# Design review: a minibinder against DNA polymerase III subunit chi

The target is DNA polymerase III subunit chi from Chitinibacteraceae.

Target sequence: MSQPMASFYFNVANREQALCQLVDKAVKRRLAIGVITESETASRVIDRLLWEIPPTGFVPHCLAEGGCAALTPALIDHRMEKLGNRDVLFNWTPRMVPISQNLARVIEIIAHDDEPGRQAARQRVAQYKQAGYEVEYTDMAKLAQGGA

Starting binder sequence: MSEEERRREAERKEILARFKRELQALKEAGKSPEDYFALVREFLKEAYRRNLKSKDLLEGIKEALEYVLA

The predicted pose of the binder on its target:
């Protein structure tokens, strides 16, 4: 049984744009993706973001209870049970994502200009390690230097 | 409504109508969801290039896609 990964993308200039970009990459890898949110309202915000970012593209996605849910690779819901088994979960909550048997990766996105968010993320890193996750870090400022 | 606004609204309506026809053709041909998503991308690129994107156009595209996939 392989150890799940908690991937922290930090030094992010725009958290919402990074979310959309990383979900897009996971869809292109043919992964089953979930975005776990705090509420139905937060889920609808993410749904709208994925329609609008990037302005010239489309990341196939749906609210978990929406009409496209059975056929889209990316689902959004505030309830873990509605997301089902996902290869990757994007954490849009302030809490650690619980370990799930088929979950290979949790993605955390941490804005560079949010000191309380960075402090809370450090607490989640400790929680992920205690729960059995391996933790890795990606500096988005260094990644952006070589790309768009 | 100005003549320019009227023209752009007519162009948005044309884009949505064409999207719906092409989407229905893919459904009738038994195409996969990937083909539907590719069609969405083509139309969003066209709308962007023509400076026609709007909240109403995006909602119309979303509704048409959900209807076909439901």
């Amino acid at each position: 049984m392989s150890q799940p990964m908690a991937s922290f993308y930090f030094n992010v200039a725009n958290r919402e744009q990074a979310l959309c970009q990383l979900v897009d990459k996971a869809v292109k890898r043919r992964l089953a993706i979930g975005v776990i949110t705090e509420s139905e309202t937060a889920s609808r915000v993410i749904d709208r973001l994925l329609w609008e970012i990037p302005p010239t593209g489309f990341v196939p996605h749906c609210l978990a209870e929406g009409g496209c849910a059975a056929l889209t690779p990316a689902l959004i819901d505030h309830r873990m049970e509605k997301l089902g088994n996902r290869d990757v979960l994007f954490n849009w909550t302030p809490r650690m994502v619980p370990i799930s048997q088929n979950l290979a990766r949790v993605i955390e996105i941490i804005a560079h200009d949010d000191e309380p968010g960075r402090q809370a993320a450090r607490q989640r890193v400790a929680q992920y390690k205690q729960a059995g996750y391996e933790v890795e870090y990606t500096d988005m400022a260094k990644l952006a230097q070589g790309g768009a | 409504m100005s003549e320019e606004e009227r023209r752009r609204e007519a162009e948005r309506k044309e884009i949505l109508a064409r999207f719906k026809r092409e989407l229905q053709a893919l459904k009738e041909a038994g195409k996969s969801p990937e083909d539907y998503f590719a069609l969405v991308r083509e139309f969003l690129k066209e709308a962007y290039r023509r400076n026609l994107k709007s909240k109403d156009l995006l909602e119309g595209i979303k509704e048409a896609l959900e209807y076909v996939l439901a």

All structures and outcomes here are computed predictions, not measurements, and real binding may differ.

## 1. Tyr48→Phe + Lys53→Glu

This mutant is predicted to bind far more weakly than the starting design. Originally, Tyr48 in the binder's second helix rests against target Pro55 and Thr56, while Lys53 in the following loop hydrogen-bonds to the Pro55 backbone. The mutant cannot be placed reliably on the target. Glutamate cannot donate lysine's hydrogen bond, but the missing tyrosine hydroxyl may also matter.

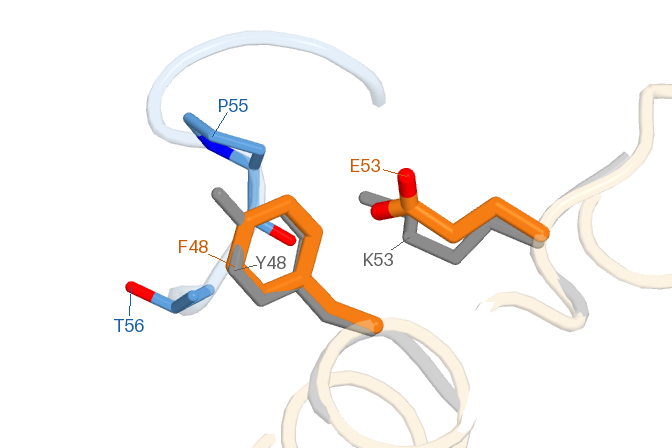
Tyr48→Phe + Lys53→Glu overlaid on the earlier pose, with old side chains gray, new ones orange, and target Pro55 and Thr56 blue. Dashes in these pictures mark polar contacts in a single prediction; a bond that most other predictions lack is treated as absent in the text.

## 2. Leu65→Ile

Leu65→Ile is predicted to diminish binding. From the binder's third helix, leucine reaches target Trp51, Phe58 and Cys68. Isoleucine keeps only Trp51, and binder Glu66 also loses Cys68. Both side chains are hydrophobic, so shape is the likely cause: isoleucine branches nearer the backbone.

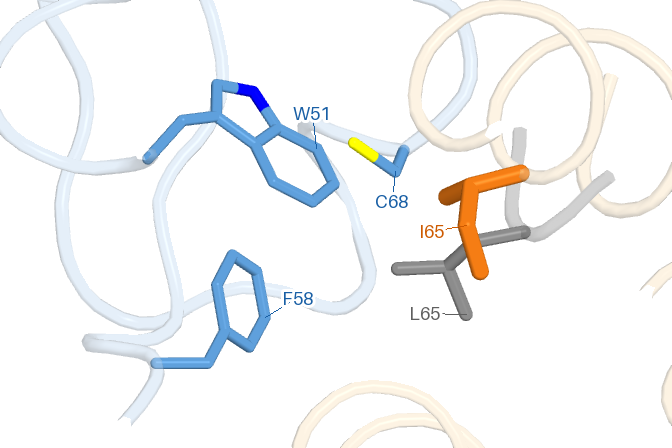
Leu65→Ile beside target Trp51, Phe58 and Cys68.

## 3. Glu34→Phe + Ala70→Ser

The calculation strongly disfavors this pair. In the second helix, Glu34's salt bridge to target Arg30 gives way to phenylalanine packing, while the binder's terminal residue still only grazes target Gly67. Binder Leu44 gains target Phe58, but binder Phe37 and Glu66 lose target Thr72 and Cys68, respectively. The lost charge pair is a plausible cause, though the substitutions are not separated.

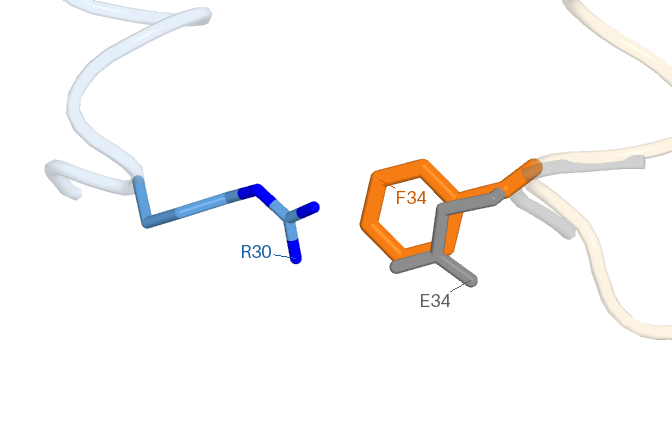
Glu34→Phe beside target Arg30.

## 4. Phe37→Arg + Leu44→Val

This mutant is expected to be a much weaker binder than the start. In the second helix, Phe37 lies against target Phe58, Pro60 and Thr72, and Leu44 brushes target Pro55, Gly57 and Phe58. No dependable complex emerges after the change. Arginine may bring an unwelcome charge to a largely nonpolar patch, and valine may weaken the helix.

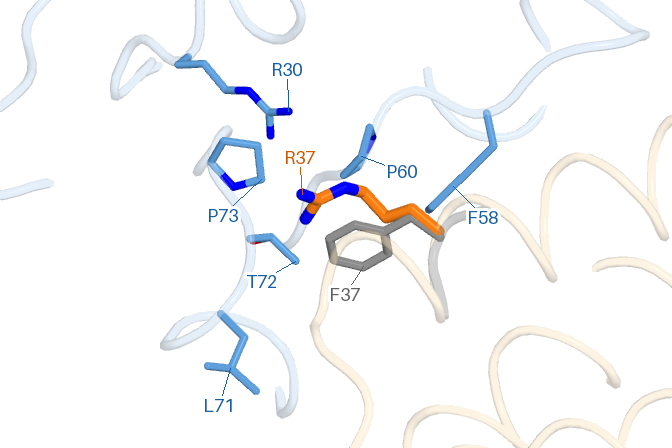
Phe37→Arg overlaid on the earlier pose, near target Phe58, Pro60, Leu71 and Thr72.

## 5. Glu66→Arg

With Glu66→Arg, the design is predicted to bind far worse. Glu66, in the third helix, touches target Cys68, whereas the arginine mutant has no clear binding position. That modest contact does not explain why the charge reversal costs so much.

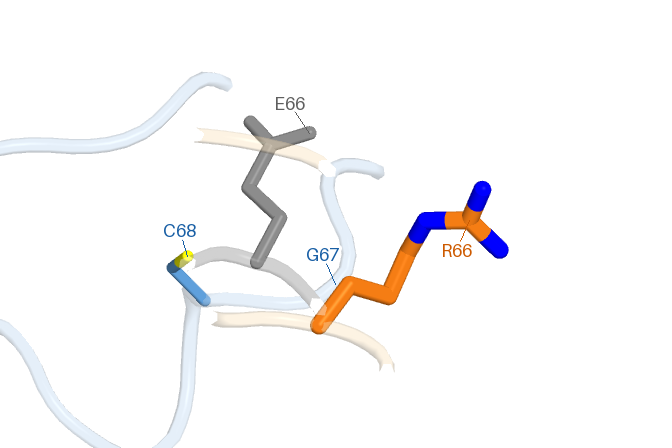
Glu66→Arg beside target Gly67 and Cys68.

## 6. Ala70→Gln

Ala70→Gln is predicted to boost binding, and the mutant becomes the best design so far. At the binder's C terminus, alanine and glutamine alike make only glancing contact with target Gly67, so the contacts leave the gain unexplained.

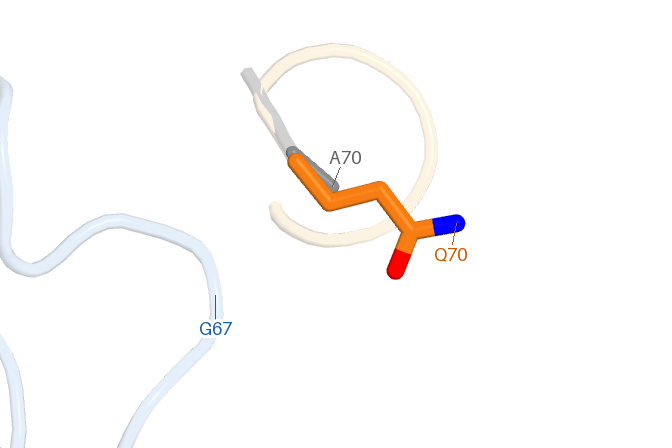
Ala70→Gln beside target Gly67.

## 7. Arg41→Phe

Added to the Gln70 design, Arg41→Phe is predicted to diminish binding sharply. Arg41, in the second helix, both leans on target Phe58 and hydrogen-bonds to its backbone. The mutant's placement is uncertain. A phenyl ring can pack but cannot donate that bond, which suggests that the polar interaction matters.

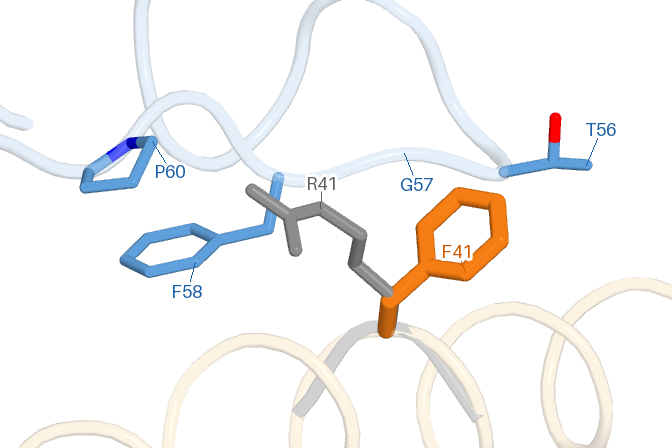
Arg41→Phe overlaid on the earlier pose, with target Thr56, Gly57, Phe58 and Pro60.

## 8. Phe37→Pro

Phe37→Pro is heavily disfavored by the calculation. It removes the ring that covers target Phe58, Pro60 and Thr72, and no trustworthy bound arrangement remains. Proline also lacks the backbone NH that helical hydrogen bonding needs, so it probably disturbs the second helix as well.

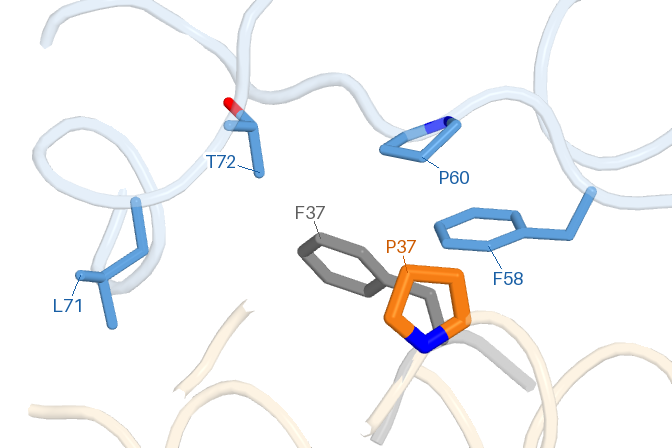
Phe37→Pro overlaid on the earlier pose, with target Phe58, Pro60, Leu71 and Thr72.

## 9. Leu44→Asp + Lys45→Tyr

This second-helix mutant is predicted to bind much more weakly. In the best design so far, Leu44 sits against target Trp51 and Lys45 just reaches target Thr56; the mutant's contacts cannot be assigned with confidence. Aspartate would plausibly be a poor partner for the aromatic ring and nearby backbone carbonyls, although the bulky tyrosine may share the blame.

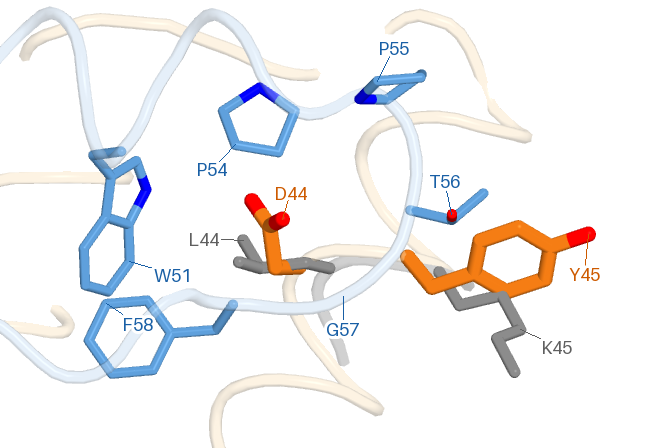
Leu44→Asp + Lys45→Tyr beside target Trp51 and the loop from Pro54 to Phe58.

## 10. Phe37→Trp + Leu44→Lys

The design with this pair is predicted to bind more tightly, and both substitutions are carried forward with Gln70. Trp37 keeps phenylalanine's contacts with target Phe58, Pro60 and Thr72 and adds Leu71. Lys44 trades leucine's packing on target Trp51 for hydrogen bonds to the backbone of Trp51, Pro54 and Gly57, and lies along Thr56 and Gly57.

Elsewhere, binder Arg41, Lys45 and Gln70 settle against target Gly57, Thr56 and Gly67, respectively. Binder Pro33 loses target Leu71, and binder Lys53 loses its bond to target Pro55. A broader ring and an amine suited to backbone carbonyls could each help, but neither can be credited alone.

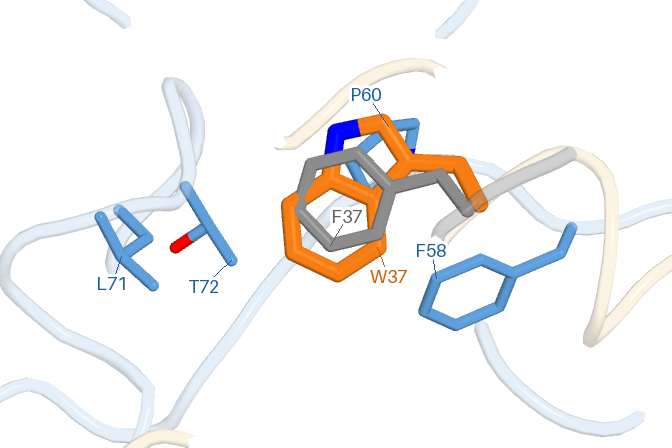
Phe37→Trp among target Phe58, Pro60, Leu71 and Thr72.

## 11. Ile61→Met + Leu69→Met

This mutant is expected to be a stronger binder, so both methionines join the best design so far. These third-helix positions keep their partners: target Trp51 for residue 61, and target Cys68 and Leu71 for residue 69. Binder Pro33 regains target Leu71, binder Trp37 exchanges Leu71 for target Pro73, and binder Glu66 leaves target Cys68. Flexible methionines may let the surfaces fit more comfortably, though their separate contributions are unknown.

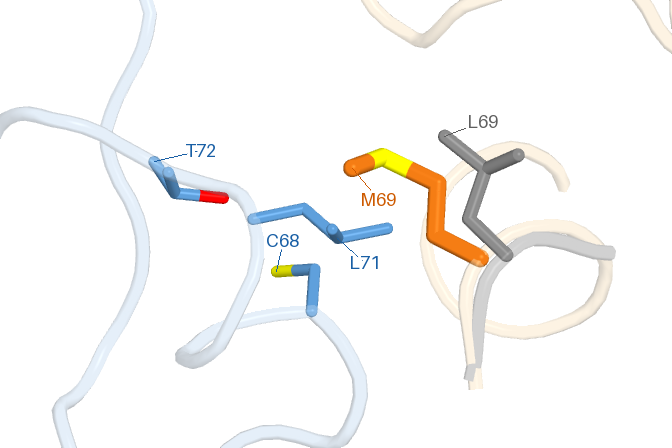
Leu69→Met beside target Cys68, Leu71 and Thr72.

## 12. Met61→Thr + Gln70→Ser

Together, these substitutions are predicted to diminish binding. Thr61 still meets target Trp51, Ser70 still meets target Gly67, and binder Leu58 gains contact with Trp51, so the partners alone do not account for the decline. Shorter side chains may cover less surface, and threonine suits a helix less well than methionine.

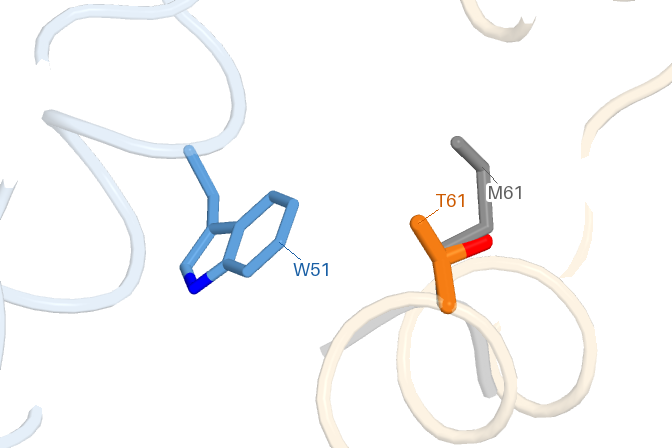
Met61→Thr beside target Trp51.

## 13. Tyr48→Lys + Lys53→Glu

This mutant is predicted to bind far worse than the best design so far. Lys48 retains target Thr56 but loses tyrosine's contact with target Pro55, which binder residue 53 only skims before and after. Binder Lys44 loses its bond to target Pro54 and its packing on Gly57, while binder Leu58 gains a backbone hydrogen bond with target Trp51. Aromatic rings stack well on proline, so removing the ring may loosen the hold on this loop. However, Glu53 is shared with mutant 1 and could contribute to both losses.

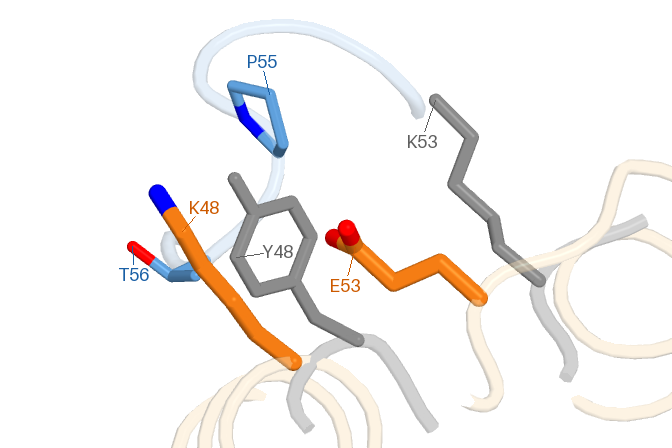
Tyr48→Lys + Lys53→Glu beside target Pro55 and Thr56.

## 14. Val40→Ala + Lys53→Val

A much weaker binder is expected from this pair. Val40, in the second helix, spans target Trp51 and Phe58, whereas alanine reaches only Phe58. Val53 gives up lysine's faint contact with target Pro55. Binder Lys44 gains packing on Trp51, apparently without compensating. A gap beside the target's aromatic rings is a reasonable explanation, but the loop substitution may also count.

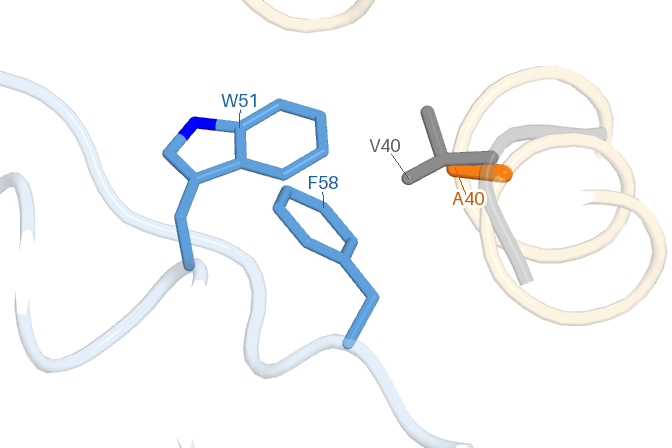
Val40→Ala beside target Trp51 and Phe58.

## 15. Lys44→Arg + Glu66→Gln

The calculation strongly disfavors this combination. Arg44 keeps lysine's backbone partners and adds a bond to target Pro55, but no longer packs against target Gly57. Binder Met61 loses target Trp51 as binder Leu58 gains it. Gln66 removes a negative charge near target Asp47 and makes no lasting contact. The extra hydrogen bond and relief of repulsion look attractive, yet the altered packing may outweigh them.

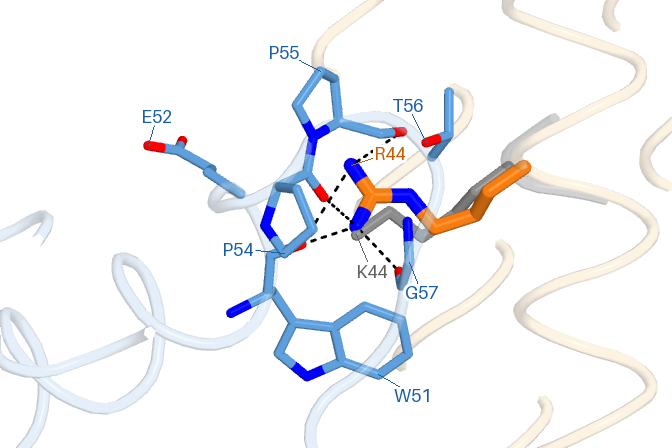
Lys44→Arg beside target Trp51, Glu52 and the loop from Pro54 to Gly57.

## 16. Leu65→Glu

Leu65→Glu is predicted to diminish binding greatly. Leucine's packing against target Trp51 and Phe58 is replaced by a hydrogen bond to Trp51, and binder Tyr48 loses target Pro55. The bond probably cannot repay the cost of removing water from a carboxylate in this nonpolar site.

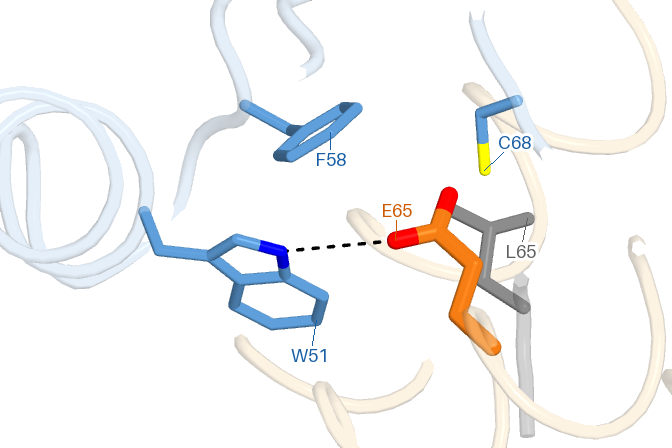
Leu65→Glu beside target Trp51, Phe58 and Cys68.

## 17. Lys44→Arg

With Lys44→Arg alone, the design is predicted to bind more weakly. Arginine bonds to the backbone of target Trp51, Pro55 and Gly57, giving up lysine's Pro54 bond and Gly57 packing. Binder Leu58 again replaces Met61 against target Trp51, suggesting that the broad guanidinium group shifts the local fit. The loss is smaller than in mutant 15, which implies that Glu66→Gln adds to the penalty there.

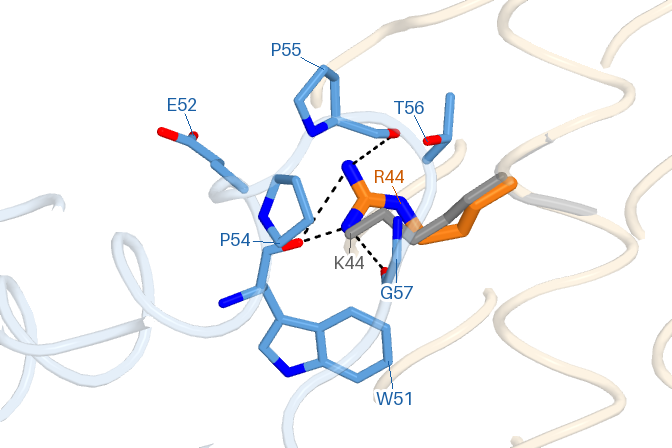
Lys44→Arg with target Trp51, Pro54, Pro55, Thr56 and Gly57.

## 18. Lys44→Ile + Tyr48→Trp

This mutant is predicted to bind about as well as the best design so far, and is not carried forward. Ile44 gives up lysine's backbone bonds and rests against target Trp51 and Thr56, while Trp48 preserves tyrosine's contacts with target Pro55 and Thr56. Binder Lys53 now bonds to the backbone of target Pro54 and Pro55, and binder Lys55 meets target Glu52. Nonpolar packing and a donor from another position may thus stand in for Lys44.

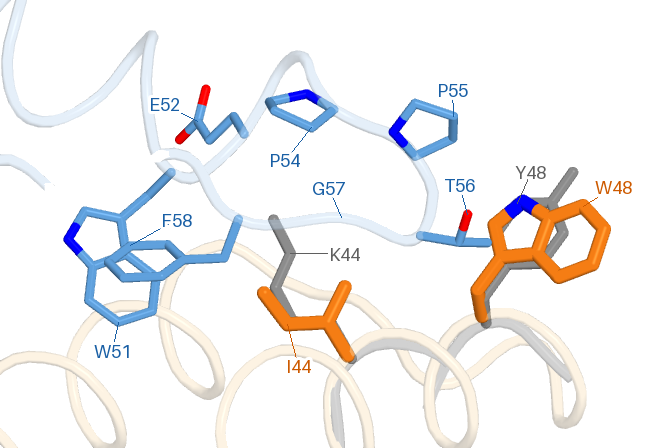
Lys44→Ile + Tyr48→Trp beside target Trp51, Glu52 and the loop from Pro54 to Phe58.

## 19. Lys44→Arg + Met61→Asn

This pair is expected to make a far weaker binder. Arg44 bonds to the backbone of target Trp51, Pro54, Pro55 and Gly57, but Asn61 scarcely reaches Trp51, which binder Leu58 now contacts. The decline exceeds that with arginine alone, pointing to an added cost from asparagine. Since arginine alone already displaces Met61, that cost may reflect asparagine's polarity or low helix propensity.

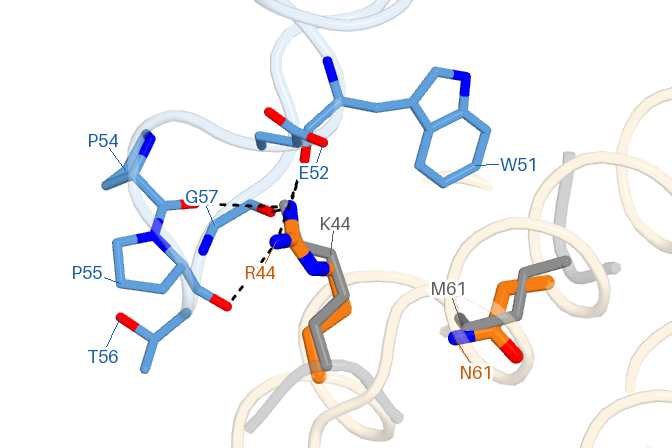
Lys44→Arg + Met61→Asn beside target Trp51, Glu52 and the loop from Pro54 to Gly57.

## The resulting design and the target's preferences

The best design overall is mutant 11, which carries Phe37→Trp + Leu44→Lys + Ile61→Met + Leu69→Met + Ala70→Gln. It is predicted to bind far more tightly than the start, with a confidently modelled interface.

Final binder sequence: MSEEERRREAERKEILARFKRELQALKEAGKSPEDYWALVREFKKEAYRRNLKSKDLLEGMKEALEYVMQ

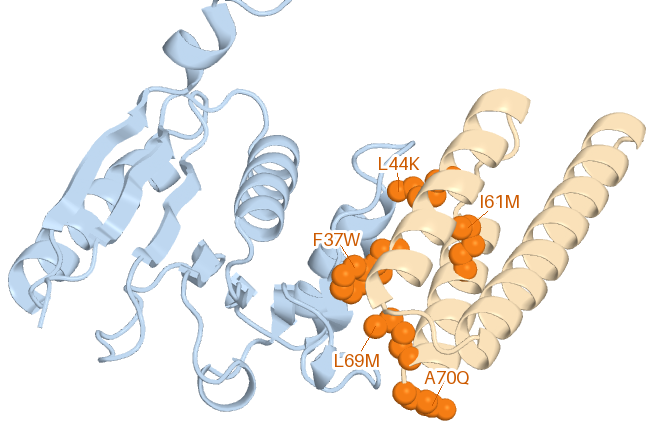
The whole final complex, with the target pale blue, the binder pale orange and side chains that differ from the start as orange spheres.

The predictions favor close nonpolar cover of target Trp51 and Phe58, supplied by binder Val40, Met61 and Leu65. Mutants with smaller or polar residues at these positions are disfavored, as is even isoleucine at 65. Alongside, they favor a large aromatic at binder position 37, against target Phe58, Pro60, Thr72 and Pro73, over mutants bearing arginine or proline. Binder Pro33 and Met69 extend the packing to target Leu71, and terminal Gln70 is favored for reasons that remain unclear.

Along the target loop from Pro54 to Phe58, the favored designs offer hydrogen-bond donors to the backbone, through binder Arg41 and Lys44, and an aromatic ring at position 48. Lysine is preferred to arginine at 44, although isoleucine paired with Trp48 does comparably well.

The favored designs also retain binder Lys62, which pairs with target Asp47 but is never varied, as well as Glu34, Lys53 and Glu66. The predictions argue against replacing Glu66 merely because it lies near a like charge, and every mutant with an acid at binder position 44, 53 or 65 is strongly disfavored, though only position 65 is tested alone. They also caution against judging a substitution by its new hydrogen bonds without checking the packing around target Trp51.